Replacements in a minibinder against a Vagococcus lutrae post-transcriptional regulator

The target, a post-transcriptional regulator from Vagococcus lutrae or possibly one domain of it: MKTMEVWERWQLRRGMKQKTKEFHRLGYLNMTEAELWEYMQEKVWHHDWSTKEKRQSVMTITPNDFFDYQRVKAQVKDVLSFDWEDIDDLL

The starting design, a 90-residue minibinder: PSLSERKRERRRELKALRVALKEKREEVIRIIKILEDLLADLYEFVARNGASPDSEAEIAFLIENIQRFKDAKAALIKREAEVEAELKAL

The two are predicted to dock like this:
Amino acid sequence: MKTMEVWERWQLRRGMKQKTKEFHRLGYLNMTEAELWEYMQEKVWHHDWSTKEKRQSVMTITPNDFFDYQRVKAQVKDVLSFDWEDIDDLL
Amino acid sequence: PSLSERKRERRRELKALRVALKEKREEVIRIIKILEDLLADLYEFVARNGASPDSEAEIAFLIENIQRFKDAKAALIKREAEVEAELKAL
Repeated sequence: MKTMEVWERWQLRRGMKQKTKEFHRLGYLNMTEAELWEYMQEKVWHHDWSTKEKRQSVMTITPNDFFDYQRVKAQVKDVLSFDWEDIDDLL
Repeated sequence: PSLSERKRERRRELKALRVALKEKREEVIRIIKILEDLLADLYEFVARNGASPDSEAEIAFLIENIQRFKDAKAALIKREAEVEAELKAL
């Protein structure tokens, strides 16, 4: 994963904070700006997009899309964390 | 230890094992559902976008893992029945 340049992160920061506040106003009080940064970087932003395109995409994301990503991520984490030795110990 | 003490100790052990088996079975069931939902999503994606070597490998991986967890579920159910029978016999 390519590290985002400091100037690009600075340019996106205001929009990310505004979107986080928007989700909070809609009642999604447990989500954080850090989680939104992760979602945008992992699922939404394309490596060949300009900073302008990335900024514009922040305006269009919805709570449904964000929480679908969070749900799948948590589900995959549960699967990957399964300890097969626990099965051997119990049988 | 007396016979009564050995029976009480075994009963405590079996009750703890029964709880752990049930919790693990429930975890396995949740994982099976997650994997089956992921497989259904992948089939839908393939139906819309066409198959590729990557999607075929992902499907095979999911199918293999679903079966592995189903086998574990069956083994856990069998073990739960054995523990329950031993508890009744004490």

The site is a largely helical, hydrophobic surface toward the target's C-terminus. The binder's first helix lies against target Q75, V79, F82, I87 and L90, with a salt bridge from binder K24 to target D86. Its second helix meets target F82, W84, I87 and L91.

All structures and binding effects here are predicted by a model, and none is an experimental finding. Each trial makes one or more replacements in the reference, the best binder so far, which is initially the starting design.

Q: Binder L38, on the first helix, just grazes target V72 and V76, while binder R68, on the second, rests on target W84. What does L38->V/R68->Y do?

A: The variant ranks lower, and the model cannot place it reliably on the target. Valine may be too short, or tyrosine awkward beside the tryptophan, but neither replacement can be singled out.

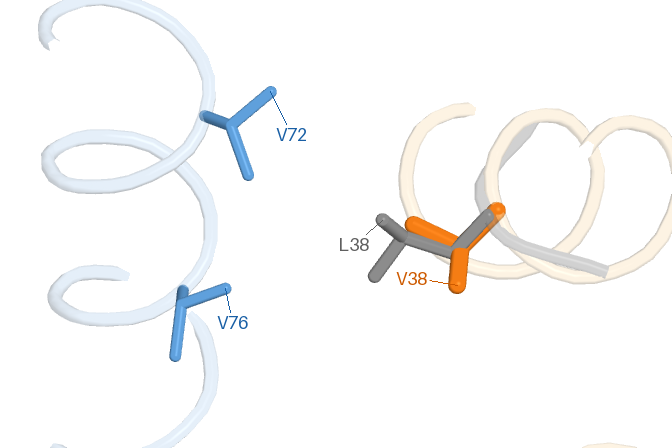
Binder L38->V near target V72 and V76, with the old side chain gray, the new one orange and target residues blue. Here and below, any dashes link polar atoms that lie close in one sampled model; the text goes by what most predictions agree on, which may be fewer bonds.

Q: How does R68->M fare alone, at the binder position that leans on target W84?

A: It is predicted to weaken binding. Methionine still meets target W84, but the pose shifts. Arginine can lay its positive charge against an aromatic ring, so a merely hydrophobic chain may be an incomplete substitute.

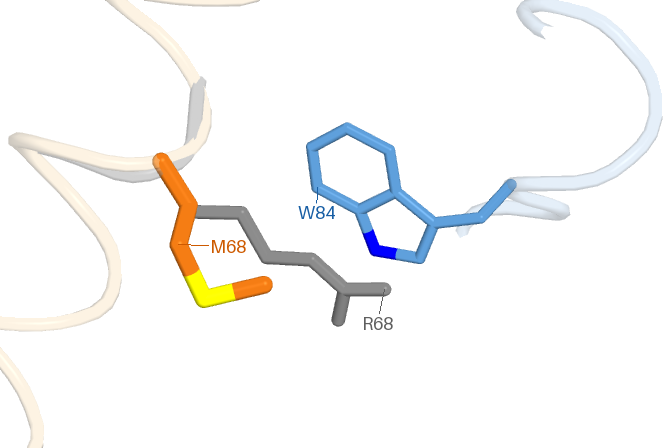
Binder R68->M beside target W84.

Q: Binder L38 only brushes target V72 and V76, and binder F61, on the second helix, has no stable partner on the target. What follows from L38->Y/F61->S?

A: The pair is predicted to strengthen binding, and both replacements enter the reference. Binder Y38 settles against both valines, while S61 has no stable contact either. Binder E27 and V28 leave target F82, and binder K24 stops packing against target D86. The ring plausibly fills space that leucine leaves open, though this trial does not separate the two replacements.

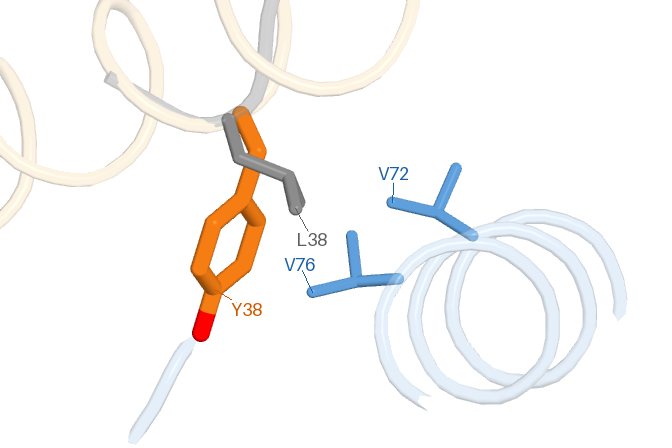
Binder L38->Y with target V72 and V76.

Q: Binder R68 and F69 share target W84, and the phenylalanine also touches target F82. What is the effect of R68->K/F69->L?

A: This design is predicted to bind more weakly. Both new residues reach target W84, but the leucine misses target F82. Binder A72 and L76 also lose target W84 and I87, respectively. The smaller side chains may together loosen this aromatic cluster.

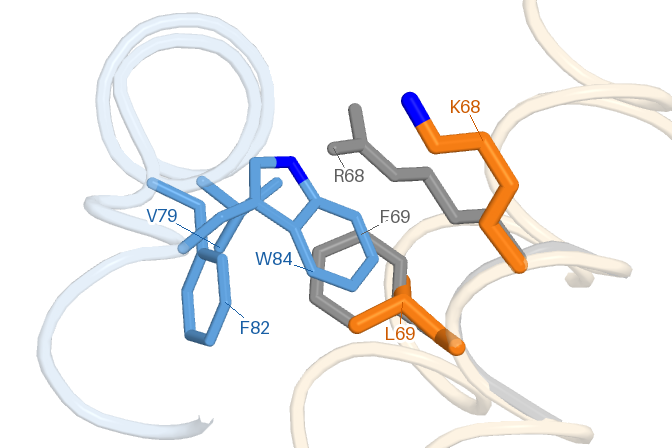
Binder R68->K/F69->L among target V79, F82 and W84.

Q: In the reference, binder Y38 sits against target V72 and V76, and binder N65, on the second helix, against target L80. Where does Y38->V/N65->L rank?

A: It ranks lower. Binder V38 scarcely reaches target V76, and binder L65 makes no lasting contact, although binder E27 and V28 return to target F82. Lost packing at either replaced position could be responsible. Making a residue more hydrophobic does not ensure that it finds a partner.

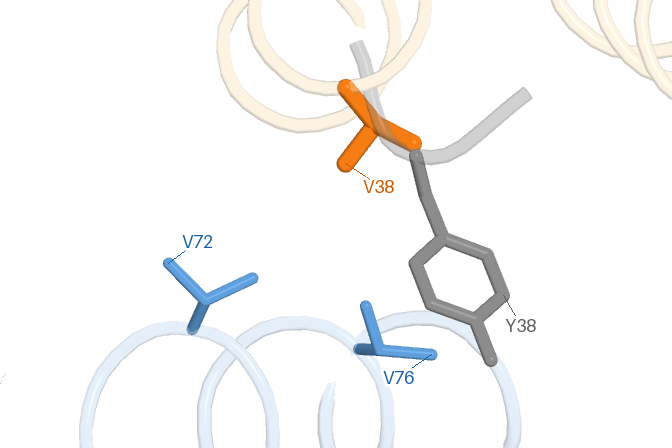
Binder Y38->V facing target V72 and V76.

Q: Binder F69 nestles against target F82 and W84. What happens when F69->Y adds a hydroxyl to its ring?

A: The replacement is predicted to impair binding. Tyrosine keeps both partners, and binder E27 gains target F82, so the contacts do not explain the result. One possibility is the cost of drawing a hydroxyl out of water without giving it a hydrogen bond.

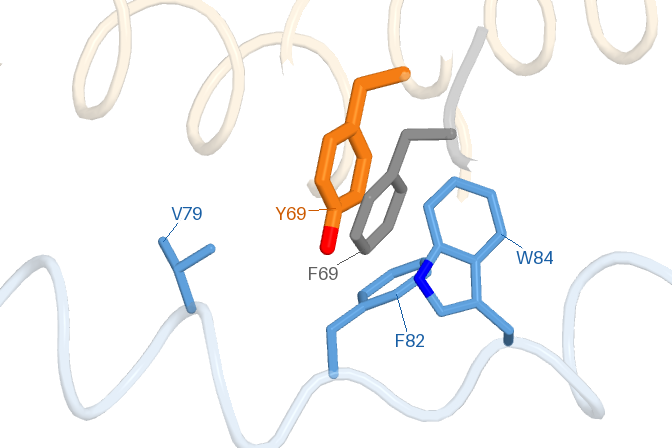
Binder F69->Y beside target V79, F82 and W84.

Q: On the first helix, binder I31 touches target V79 and F82. What comes of I31->W?

A: Weaker binding is predicted. Tryptophan retains both contacts and extends to target D78. Nearby, binder E27 gains target F82 as binder K24 loses it, and binder F69 gains target V79. The bulky ring may crowd this spot, even while touching more of it.

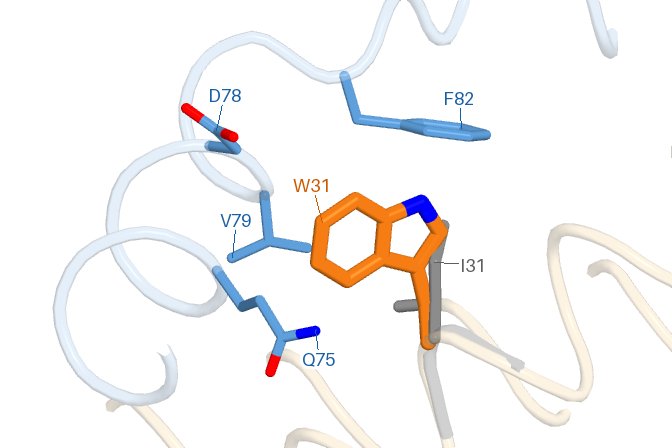
Binder I31->W with target Q75, D78, V79 and F82.

Q: Along the second helix, binder F69 meets target F82 and W84, and binder L76 meets target I87. What if they trade side chains, as F69->L/L76->F?

A: The exchange ranks lower. Binder F76 spreads over target I87, L90 and L91, and binder L69 keeps both aromatic partners. However, binder K24 loses target F82 and I87, and binder A72 loses target W84. Moving the bulk along the helix seems to unsettle neighbouring contacts.

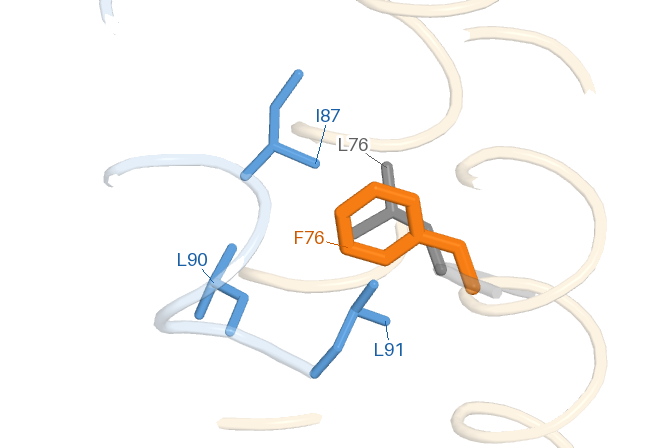
Binder L76->F near target I87, L90 and L91.

Q: In the first helix, binder E27 skims target F82 and binder L35 rests against target V79. How does the design respond to E27->Y/L35->G?

A: It is predicted to bind far more weakly, and no dependable pose emerges. Glycine removes a hydrophobic side chain and tends to destabilize helices, which makes it the likelier cause, but the tyrosine cannot be cleared.

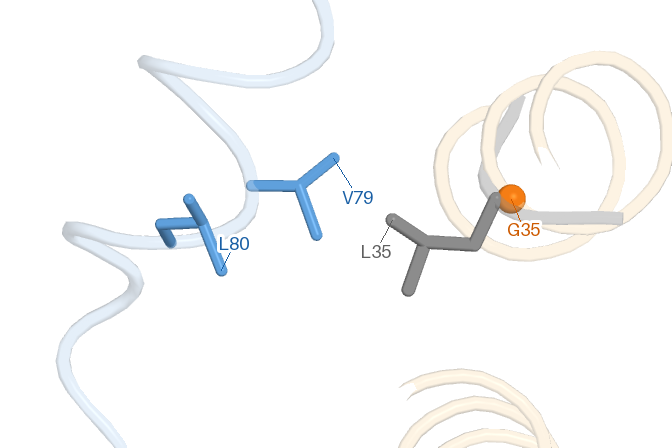
Binder L35->G beside target V79 and L80.

Q: Binder I31 lies against target V79 and F82, while binder S61 has no regular contact. What should we expect of I31->N/S61->N?

A: Together they are predicted to improve binding, and this variant becomes the reference. Binder N31 keeps only target V79, and binder N61 lightly brushes target L80. Binder I34 gains target V76 and binder F69 gains target V79, while binder A72 loses target W84. The helices may sit better against the valines, though neither asparagine can take the credit alone.

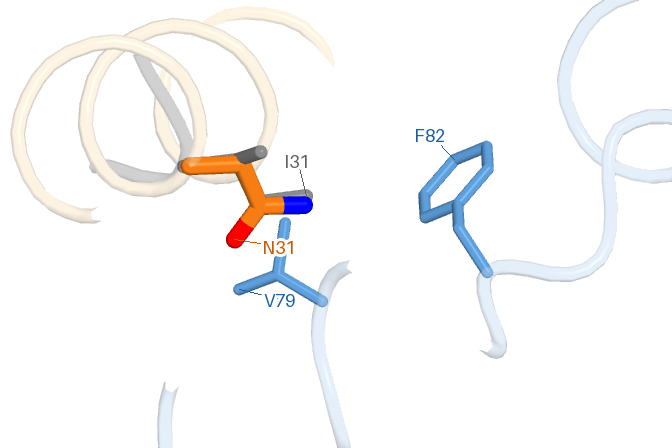
Binder I31->N near target V79 and F82.

Q: Binder Y38 now rests on target V76. What does Y38->L, a return to the starting residue, do here?

A: It is predicted to weaken binding. The pose shifts, and the leucine touches target V72, Q75 and V76. Binder E27 and V28 regain target F82, but binder I34 loses target Q75 and V76, and binder L35 loses target L80. This single replacement supports a role for the tyrosine itself, perhaps in setting how the whole helix lies.

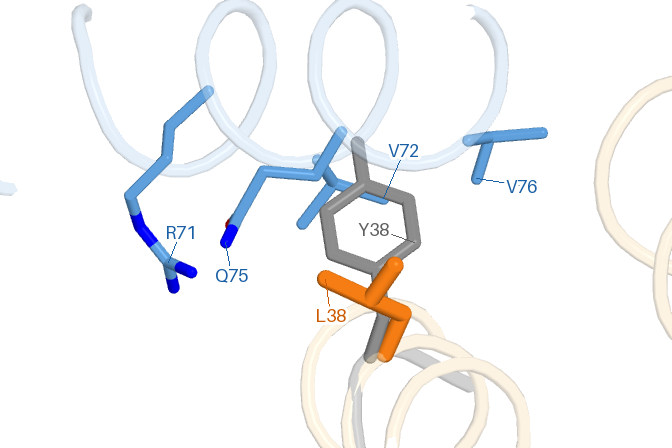
Binder Y38->L among target R71, V72, Q75 and V76.

Q: Binder R48, late in the first helix, hydrogen bonds to the backbone of target E42 and W45 and leans on target H46. Binder N65 touches target L80. What about R48->Q/N65->W?

A: Predicted binding is about the same, so the reference stays. Binder Q48 touches and hydrogen bonds to target H46, while binder W65 spans target L80 and W84. Added packing may offset the lost backbone bonds, or neither change may matter much.

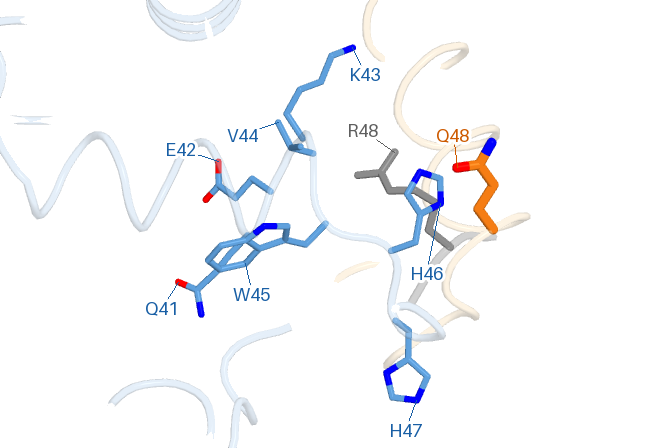
Binder R48->Q beside target residues Q41 through H47.

Q: Binder E27 is at the edge of target F82, and binder F45, further along the first helix, lies on target E42. Where does E27->M/F45->H land?

A: It ranks about level and is not kept. Binder M27 fits against target F82, and binder H45 adds a hydrogen bond to the backbone of target E42. The salt bridge from binder K24 to target D86 disappears, so gains and losses may cancel.

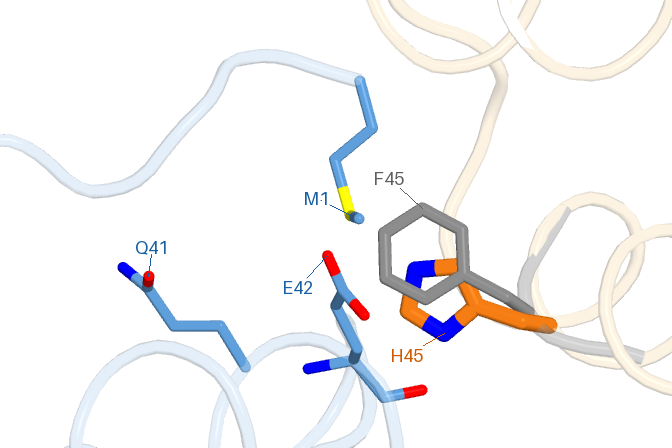
Binder F45->H with target M1, Q41 and E42.

Q: Binder S52, in the loop, grazes target M1, and binder R79, on the second helix, meets target L91. What is predicted for S52->T/R79->Q?

A: The ranking hardly moves, and the reference stands. Each new residue makes its predecessor's contact, though binder N49 stops packing against target H47. The leucine probably needs only a stretch of carbon chain to lie against, which glutamine also supplies.

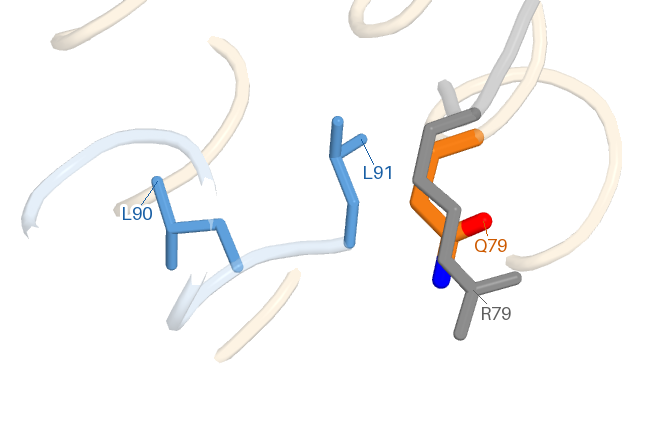
Binder R79->Q near target L90 and L91.

Q: Binder L42, on the first helix, has no persistent contact with the target. What does L42->R bring?

A: The variant is predicted to bind more tightly and becomes the reference. Binder R42 forms a salt bridge with target E42, while binder N49 loses its hold on target H47. Arginine's length and positive charge probably let it use an acidic partner that leucine cannot.

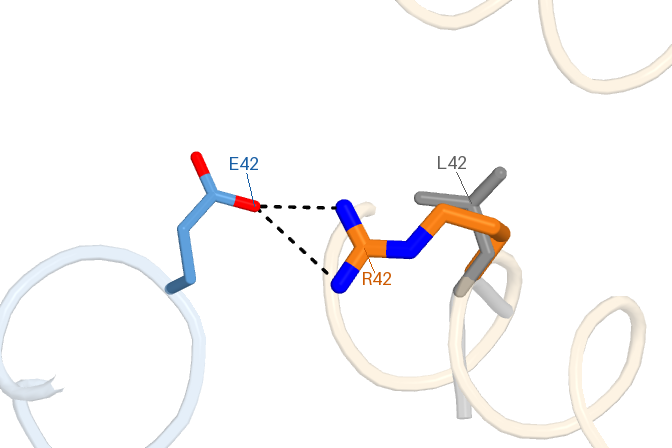
Binder L42->R with target E42.

Q: Binder L21, on the first helix, touches target L90, and binder F69 now contacts target V79, F82 and W84. How does L21->K/F69->Y compare?

A: There is no clear change in predicted binding, and neither replacement is retained. Both residues keep their packing and add backbone hydrogen bonds, binder K21 to target L90 and binder Y69 to target V79. The hydroxyl now has a partner, which may ease its earlier cost, although the lysine could be compensating instead.

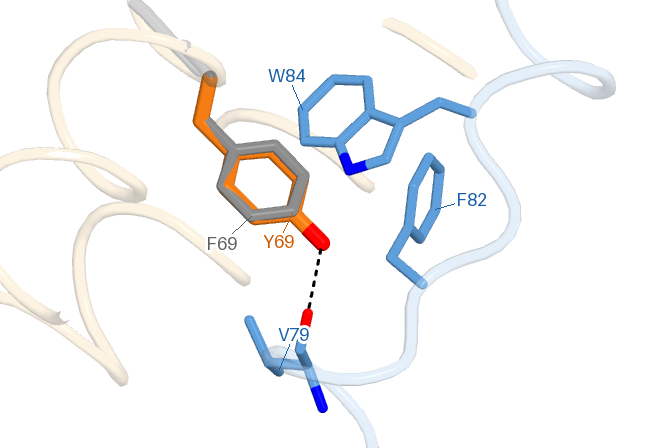
Binder F69->Y among target V79, F82 and W84.

Q: Binder L35 presses against target V79 and L80. What is the result of L35->M?

A: The two designs rank about equally, so leucine stays. Methionine covers the same residues, although binder N65 loses target L80. A flexible hydrophobic chain of similar size appears to do the same job.

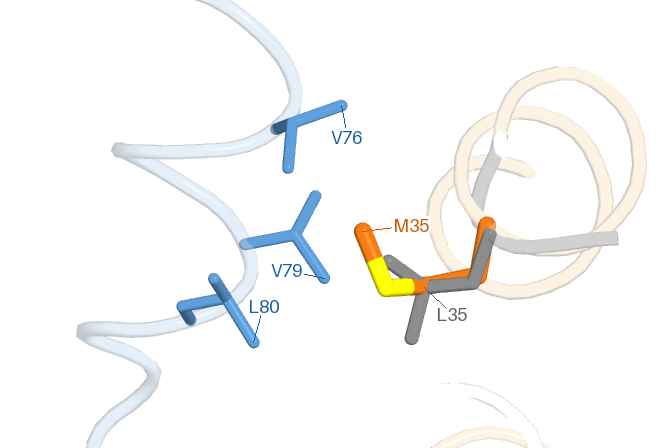
Binder L35->M beside target V76, V79 and L80.

Q: Binder R48 now touches target K43 and H46, with hydrogen bonds to the backbone of target E42 and, through its own backbone, to target H47. What happens with R48->N?

A: Predicted binding is essentially unchanged, and arginine remains. Binder N48 hydrogen bonds to target H46 and keeps the backbone pairing with target H47. Binder R42 takes over the bond to the backbone of target E42, and binder N49 regains target H47. Neighbours seem able to cover for the shorter side chain.

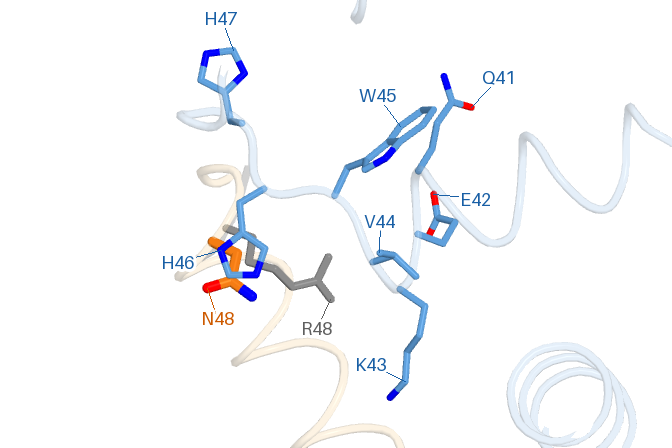
Binder R48->N alongside target residues Q41 through H47.

The best design overall carries I31->N/L38->Y/L42->R/F61->N relative to the start. It ranks far higher than the starting design, and its interface is predicted with confidence.

Its sequence: PSLSERKRERRRELKALRVALKEKREEVIRNIKILEDYLADRYEFVARNGASPDSEAEIANLIENIQRFKDAKAALIKREAEVEAELKAL

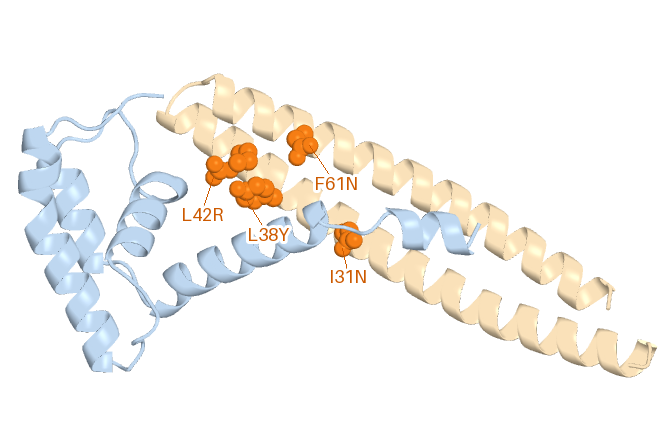
The whole final complex, with the target pale blue, the binder pale orange and side chains that differ from the start as orange spheres.

What, then, does this target want from a binder? Along the first helix, the predictions favor tyrosine at binder position 38 against target V76, with binder I34 beside it and leucine or methionine at binder 35 over target V79 and L80. Binder 31 accommodates a modest side chain, with asparagine favored when paired with another at binder 61. On the second helix, the preference is for binder F69 among target V79, F82 and W84, and for binder R68 against that tryptophan.

Around this hydrophobic centre, the predictions favor complementary charge, most clearly binder R42 opposite target E42. The final model also pairs binder D41 with target K43 and binder K24 with target D86, though neither binder position is varied here. Binder positions 45, 48, 52 and 79 appear tolerant of the alternatives tried.

The predictions disfavor leucine at binder 38, tryptophan at 31 and methionine at 68. With less certainty, because they come only in pairs, they also argue against valine at binder 38, glycine at 35 and leucine at 69. Tyrosine at binder 69 seems best avoided unless its hydroxyl has a partner. Across the site, the favored side chains appear to be those that suit their patch of the target while leaving both helices well seated.